User: How does a binder hold on to a surface where arginines, positively charged and well hydrated, lie beside hydrophobic side chains? That is the problem at this site on a bacterial HTH hxlR-type domain-containing protein.

Target: MTKRSYEQLECPIARSLSVLGDQWTLMIVRDALMGIRRFEGFQKSLCISRNLLTRRLLHLVAEGLLTKEKIHGSRRYEYCPTQKCKDLLGVILAFSEWGEQWCPDPGGPLVHIRHTDSGKSVGMRPVMLDKGIEISLGEVELAHLREKDS

Starting minibinder: SEREAFEEAAAVVEQIVANPDSEDLKAKLSELLDKNSKIAGPELQEIIAELKAAVEAGASADELIELKDEIWDLFIVEYAQNQ

Backbone model:
Amino acid sequence: MTKRSYEQLECPIARSLSVLGDQWTLMIVRDALMGIRRFEGFQKSLCISRNLLTRRLLHLVAEGLLTKEKIHGSRRYEYCPTQKCKDLLGVILAFSEWGEQWCPDPGGPLVHIRHTDSGKSVGMRPVMLDKGIEISLGEVELAHLREKDS
Amino acid sequence: SEREAFEEAAAVVEQIVANPDSEDLKAKLSELLDKNSKIAGPELQEIIAELKAAVEAGASADELIELKDEIWDLFIVEYAQNQ
């Protein structure tokens, strides 16, 4: 589906996919959250063509996920994550955990996101928003809103 | 396209780093940089001139790579302004 098609579905997942729904964006977000800032850093990490990376980075700047900032005293630029981007940490952790479980690399994991001080694995769990109590699939439903907004 | 022209020059810099004695690659880069400078704004023209001079002077691989990356960073800024 195209970006315009997702936006017309009027659901938050579809609208999120208009921003995040290509094969590179979540990996770029992961790299930015892990401290990669320079064009060639992303290029090396992702083995992505220069042309495609340029389009993806410009898209992320336009969507407010990254800011392009000139380094003081230098002619170099960095791509810095905004708060909007930082709020994707939980999404990145969930994707990584699911991928490690269901799409394992036969040679074992190449990279792993972990807690800095303890070195322990981190992940994402579904919880009730008011109290943080973990929930299961049988405890959720999709509620449809029937009223038209004015 | 402008993006393809700048990408080609960046690739030739990388080839020169891998083959620093190739006069054919240096001549090719010089031609590409002259062409790219004609469509670049003043700040980008300055860095292009520095890269050209660095190649002629036999500058280190690290210096050539840094100039290439500075050119690409600024090219993206100029390219985005024209979108």

Model: It has to compensate for the water it displaces from polar groups while fitting the nonpolar surface. Every structure and effect on binding here comes from computational prediction, not measurement.

User: Each step is compared with the working design, the best so far, which is initially the starting sequence. In binder helix 4, Glu70 lies against target Arg75 and Arg76, forming a salt bridge with Arg75. What does E70D do?

Model: It is expected to reduce affinity sharply. No reliable bound arrangement emerges, so the new contacts are unknown. Aspartate keeps the charge but is one methylene shorter, which suggests that reach matters.

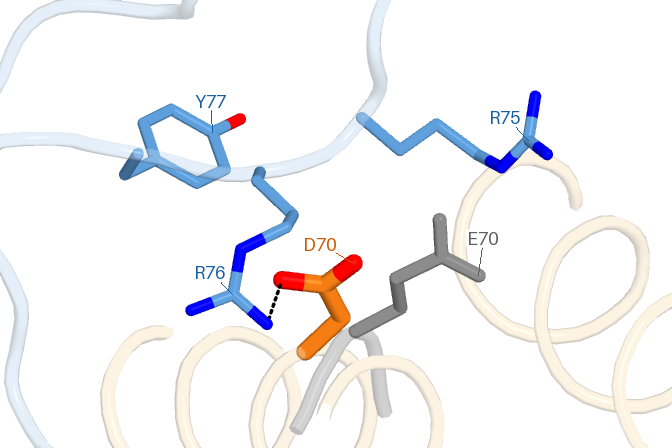
E70D beside target Arg75 and Arg76, with the old side chain gray, the new one orange and target residues blue. Only one of the repeated predictions is pictured each time, with dashes for its possible hydrogen bonds; the text follows the consensus of the predictions, so the two can differ.

User: Binder Asp73 pairs with target Arg76 and forms backbone hydrogen bonds with target Lys68 and Tyr77. What about D73K?

Model: A large loss of affinity is expected, and the binder's placement becomes uncertain. Lysine probably breaks that network and repels the arginine.

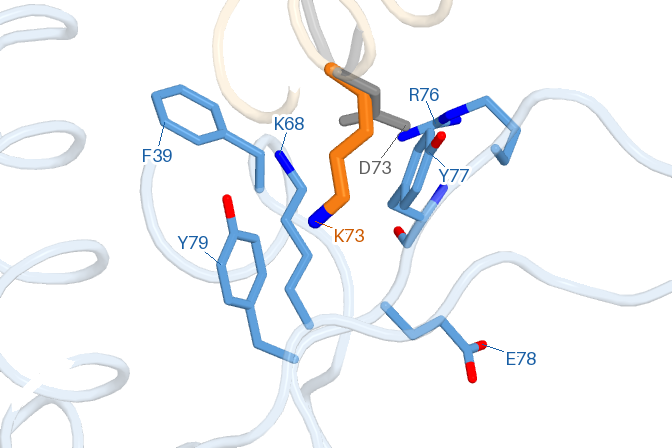
D73K overlaid on the earlier pose, near target Lys68, Arg76 and Tyr77.

User: E66Y and L74I come together in helix 4. Glu66 forms a salt bridge with target Arg76, while Leu74 grazes target Tyr77.

Model: The pair is expected to reduce affinity greatly, leaving no dependable structure of the complex. Losing the bridge is a plausible cause, but neither mutation is isolated.

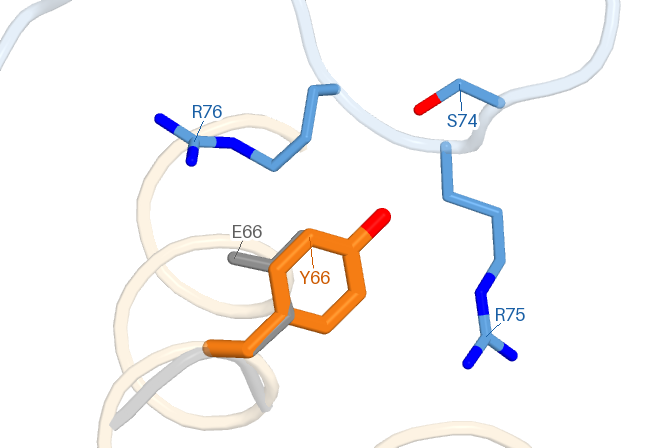
E66Y overlaid on the earlier pose, near target Arg75 and Arg76.

User: And L74R alone, at that glancing contact with target Tyr77?

Model: Predicted affinity falls steeply, and the new contacts are unresolved. So light a contact hardly explains this, though added positive charge may be unwelcome near an arginine-rich surface.

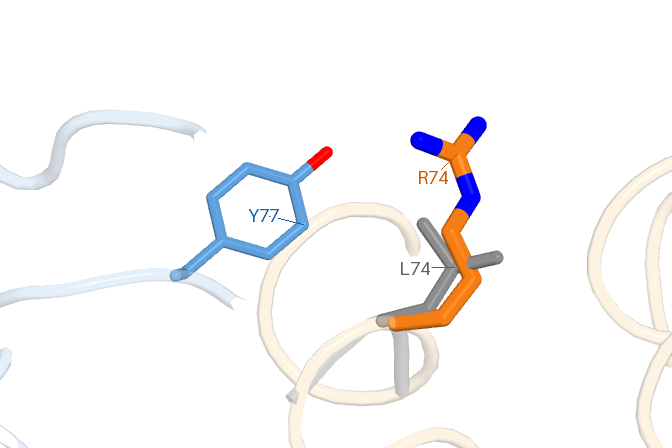
L74R overlaid on the earlier pose, near target Tyr77.

User: Binder Trp72 in helix 4 rests against target Phe39 and Arg50. What if W72K accompanies E70Q, at the bridge to target Arg75?

Model: Together they are expected to reduce affinity severely. The binder has no clear docking position. A charge pair and a broad aromatic surface vanish at once, and either loss could be responsible.

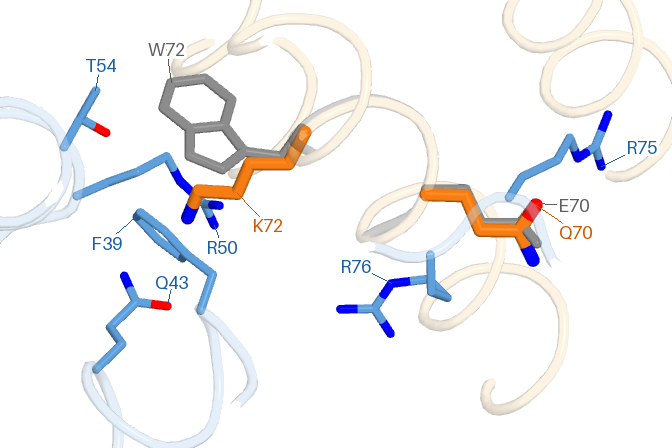
E70Q and W72K overlaid on the earlier pose, near target Phe39, Arg50 and Arg75.

User: How do E70K and W72K fare, altering those same contacts?

Model: Again, much weaker binding is predicted, with no trustworthy geometry. Both lysines would face target arginines, so repulsion is plausible, but their effects cannot be separated.

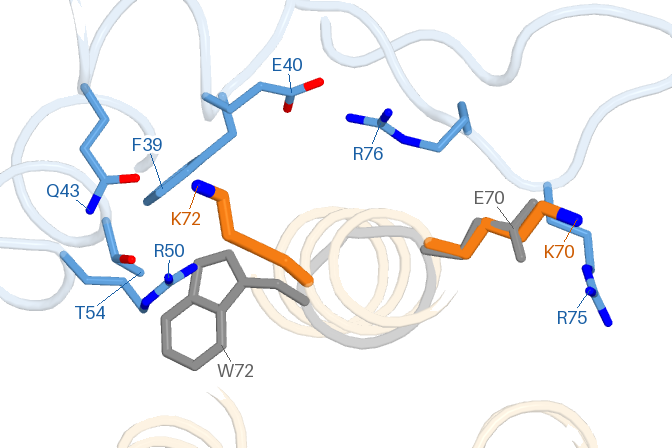
E70K and W72K overlaid on the earlier pose, near target Phe39, Arg50 and Arg75.

User: Binder Asp69 sits near another acid, target Glu40. What about D69Y with W72Q, which replaces the ring against target Phe39 and Arg50?

Model: This step is expected to reduce affinity substantially, and the interface is left undefined. Glutamine probably cannot replace tryptophan's packing, though the tyrosine may contribute too.

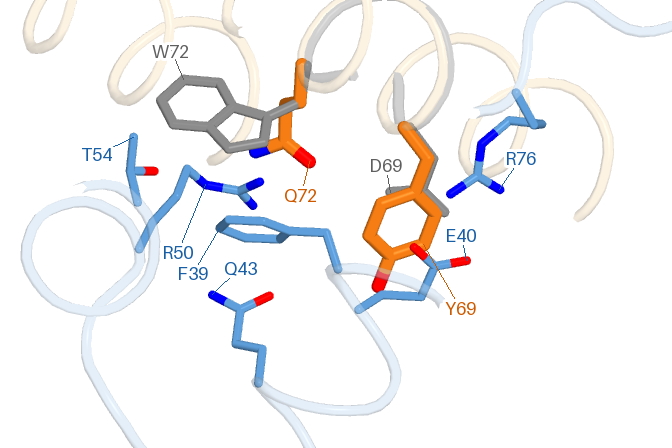
D69Y and W72Q overlaid on the earlier pose, near target Phe39, Glu40 and Arg50.

User: D69N by itself turns the acid near target Glu40 into an amide. What follows?

Model: A large drop in affinity is expected, with no settled binding mode. The contacts do not explain it, since removing a like charge should help. Perhaps the binder's overall negative charge matters more.

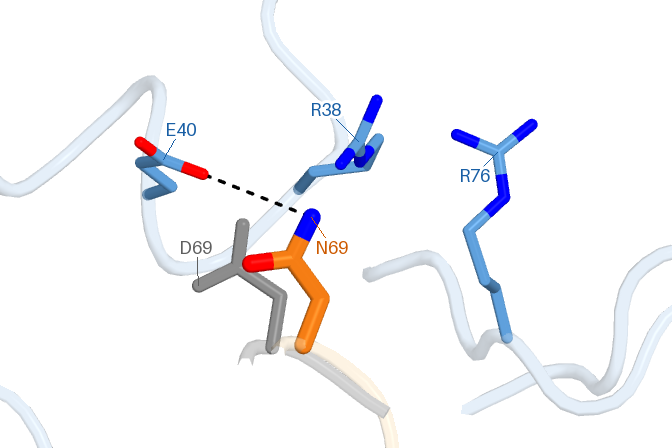
D69N with target Arg38, Glu40 and Arg76.

User: In binder helix 3, Ile47 leans on target Arg75. What does I47W do?

Model: It is expected to reduce affinity markedly. The tryptophan cannot be placed with confidence, but its bulk may crowd an arginine that also pairs with binder Glu50 and Glu70.

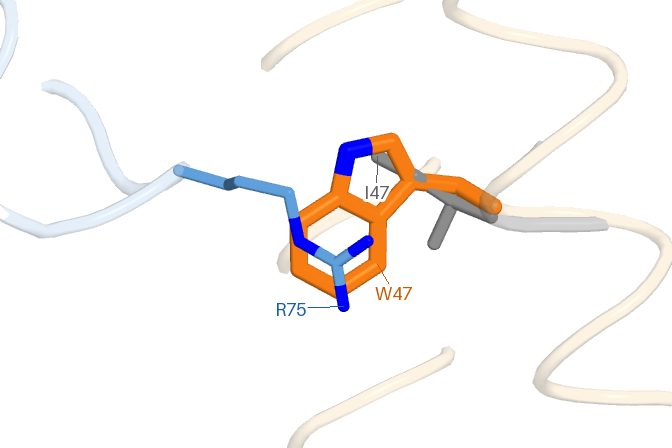
I47W overlaid on the earlier pose, near target Arg75.

User: Glu4, in binder helix 1, makes no lasting contact with the target. What about E4D?

Model: This mutation is expected to enhance affinity. Asp4 hydrogen-bonds to target Asn51, perhaps because the shorter side chain holds its carboxylate in a better position. E4D enters the working design.

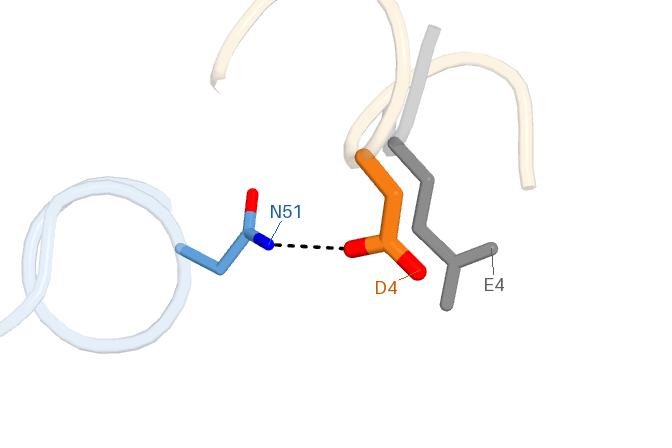
E4D with target Asn51.

User: Back at binder Glu70, against target Arg75 and Arg76, how does E70Y compare?

Model: Expected affinity is far lower, and no convincing complex forms. Tyrosine has length without charge, whereas aspartate has charge without length, so this position seems to need both.

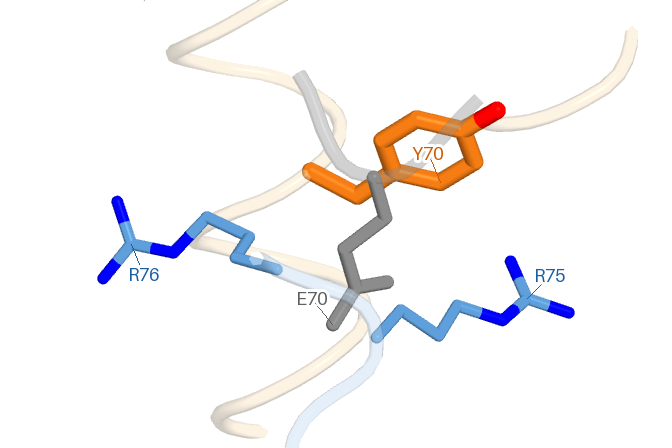
E70Y with target Arg75 and Arg76.

User: Binder Glu50 in helix 3 also forms a salt bridge with target Arg75. What does E50R do?

Model: The reversal is expected to reduce affinity strongly. The bound geometry is uncertain, but an attraction presumably becomes repulsion between two arginines.

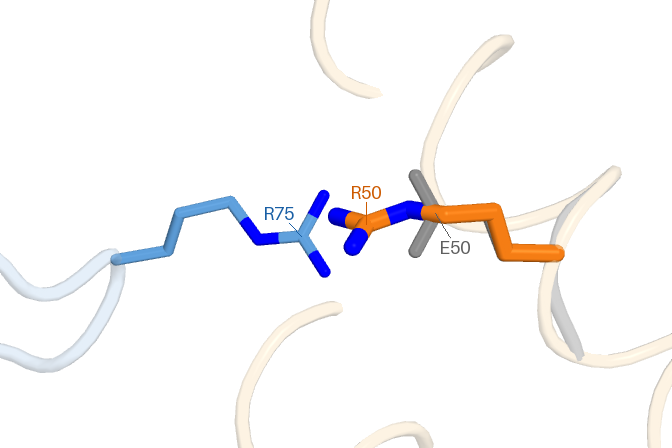
E50R overlaid on the earlier pose, near target Arg75.

User: E50F changes that same bridging residue, alongside E7P. Binder Glu7 lies against target Arg50 and now hydrogen-bonds to target Asn51.

Model: Binding is predicted to be much weaker, with no reliable contacts to inspect. Phenylalanine cannot form the bridge and proline may distort helix 1, so either could be at fault.

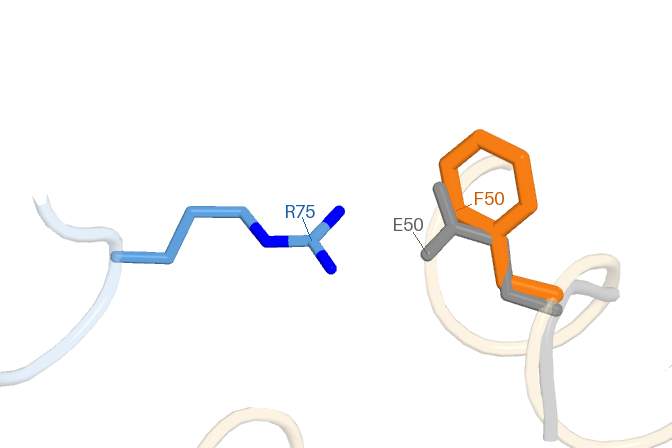
E50F overlaid on the earlier pose, near target Arg75.

User: What about R3S with A11N in helix 1? Arg3 touches target Asn51 and sits near target Arg55, while Ala11 has no consistent contact.

Model: The combination is expected to enhance affinity, and both mutations join the working design. Ser3 only brushes target Asn51, and Asn11 hydrogen-bonds to target Arg50. The gain could reflect less repulsion, the new bond, or both.

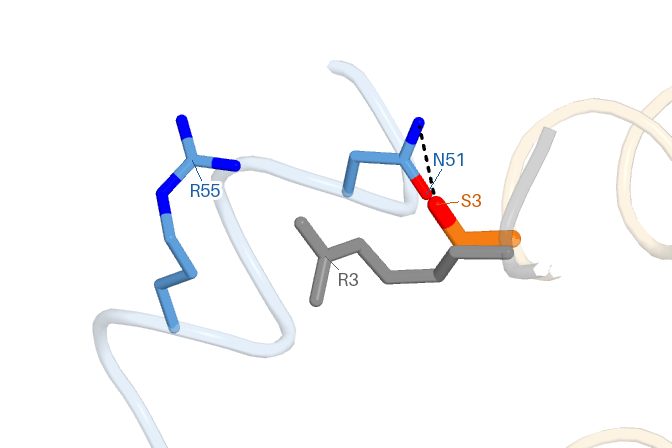
R3S with target Asn51 and Arg55.

User: Binder Glu7 still rests against target Arg50. What does E7D do?

Model: Enhanced affinity is expected, so the working design takes it up. Asp7 keeps the packing and adds a salt bridge to that arginine, probably because the shorter acid aligns better with it.

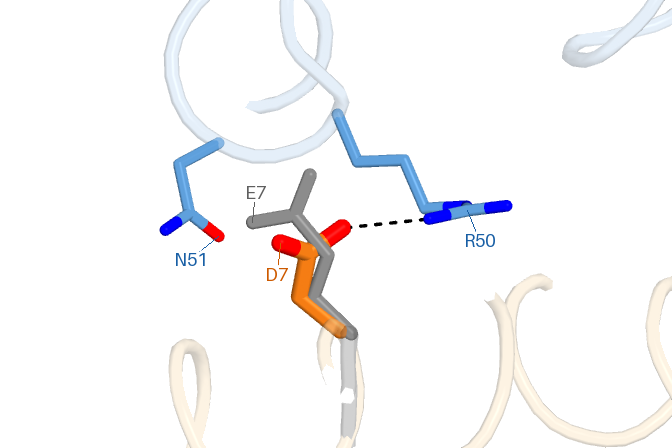
E7D with target Arg50 and Asn51.

User: The binder's own Lys68, in helix 4, puts a positive charge near target Arg50. And K68E?

Model: Predicted affinity is essentially unchanged, and the lysine stays. Glu68 finds no steady partner, and binder Glu66 loses its packing against target Arg76, which may offset any relief from repulsion.

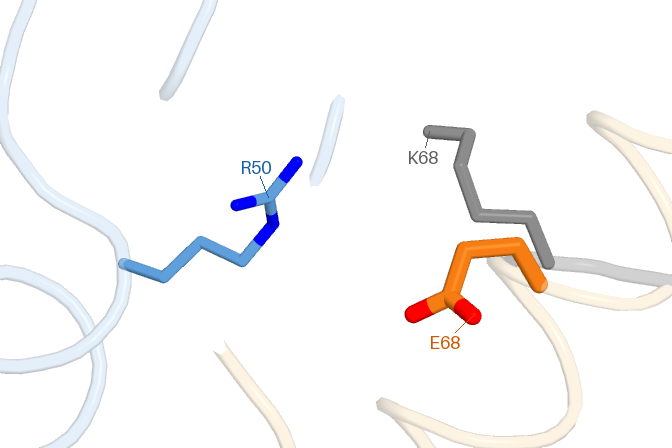
K68E with target Arg50.

User: Further along helix 4, Val77 touches target Tyr77. What does V77D do?

Model: It is expected to leave affinity about the same and is not kept. Asp77 gains a salt bridge to target Lys68 but gives up the tyrosine contact, while binder Ala80 meets target Leu58. These changes may roughly cancel.

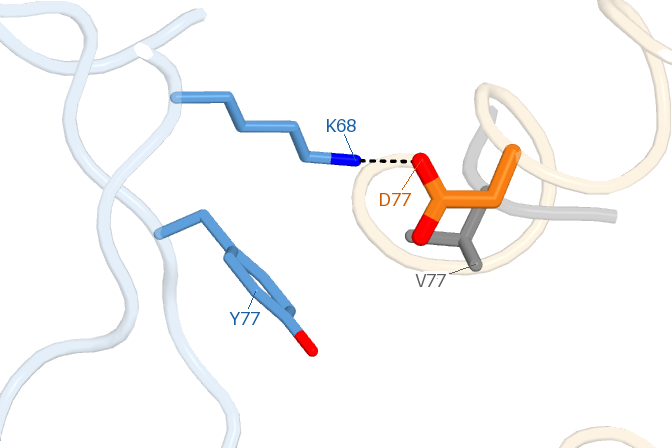
V77D with target Lys68 and Tyr77.

User: And V77L, at the same contact with target Tyr77?

Model: No appreciable change in affinity is expected, so valine remains. Leucine reaches both target Lys68 and Tyr77, but the extra contact apparently adds little.

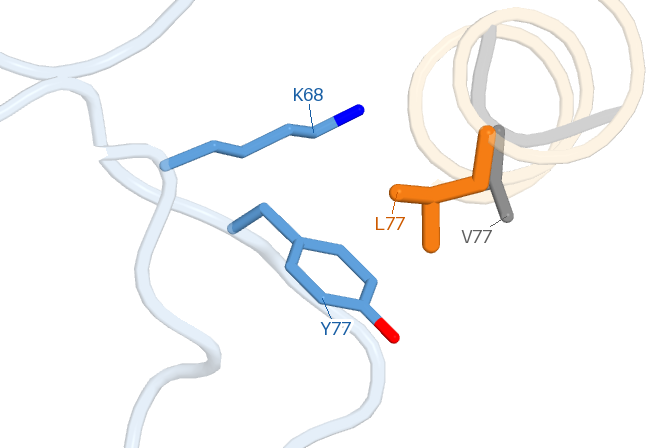
V77L with target Lys68 and Tyr77.

User: Binder Tyr79 in helix 4 lies on target Thr54 and Leu58. What about Y79W?

Model: Affinity is predicted to hold level, and the working design keeps tyrosine. Trp79 retains only the contact with target Leu58, suggesting that either ring covers this spot adequately.

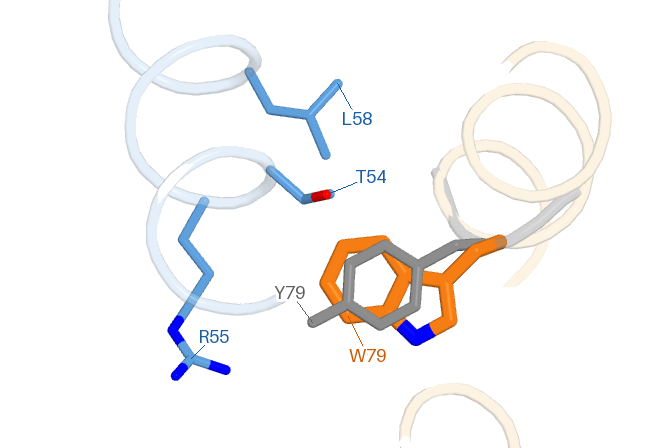
Y79W with target Thr54, Arg55 and Leu58.

User: Which design ranks highest overall?

Model: The one carrying R3S, E4D, E7D and A11N, whose predicted affinity is far above that of the start. In its confidently modelled interface, Ser3 also hydrogen-bonds to target Asn51.

Its sequence: SESDAFDEAANVVEQIVANPDSEDLKAKLSELLDKNSKIAGPELQEIIAELKAAVEAGASADELIELKDEIWDLFIVEYAQNQ

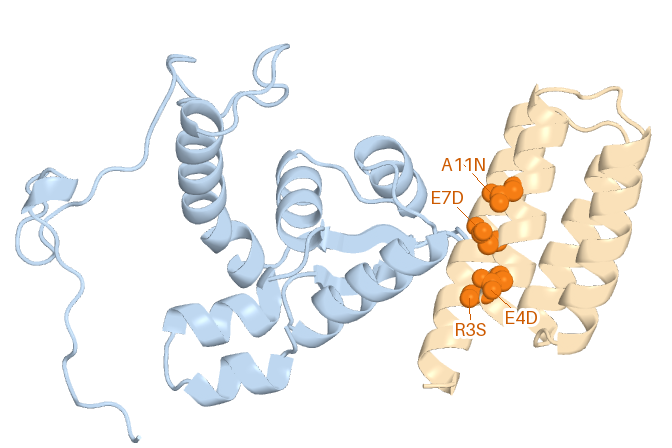
The whole final complex, with the target pale blue, the binder pale orange and side chains that differ from the start as orange spheres.

User: What does this target want from a binder?

Model: The predictions favor acids of the right length around a hydrophobic center. Binder Glu50 and Glu70 pair with target Arg75, binder Glu66 and Asp73 with target Arg76, and binder Asp7 and Glu14 with target Arg50. Short polar side chains at binder positions 3, 4 and 11 add hydrogen bonds to target Asn51 and Arg50.

Binder Trp72, Ile76 and Tyr79 cover target Phe39, Thr54 and Leu58, although Trp72 changes only alongside other residues and Ile76 is never varied. Binder positions 68, 77 and 79 tolerate the substitutions tried, without predicted gain.

The predictions disfavor positive charge at binder positions 50, 73 and 74, a bulky ring at 47, and neutralizing Asp69. Above all, they treat the two acids as distinct, preferring aspartate at positions 4 and 7 and glutamate at 70.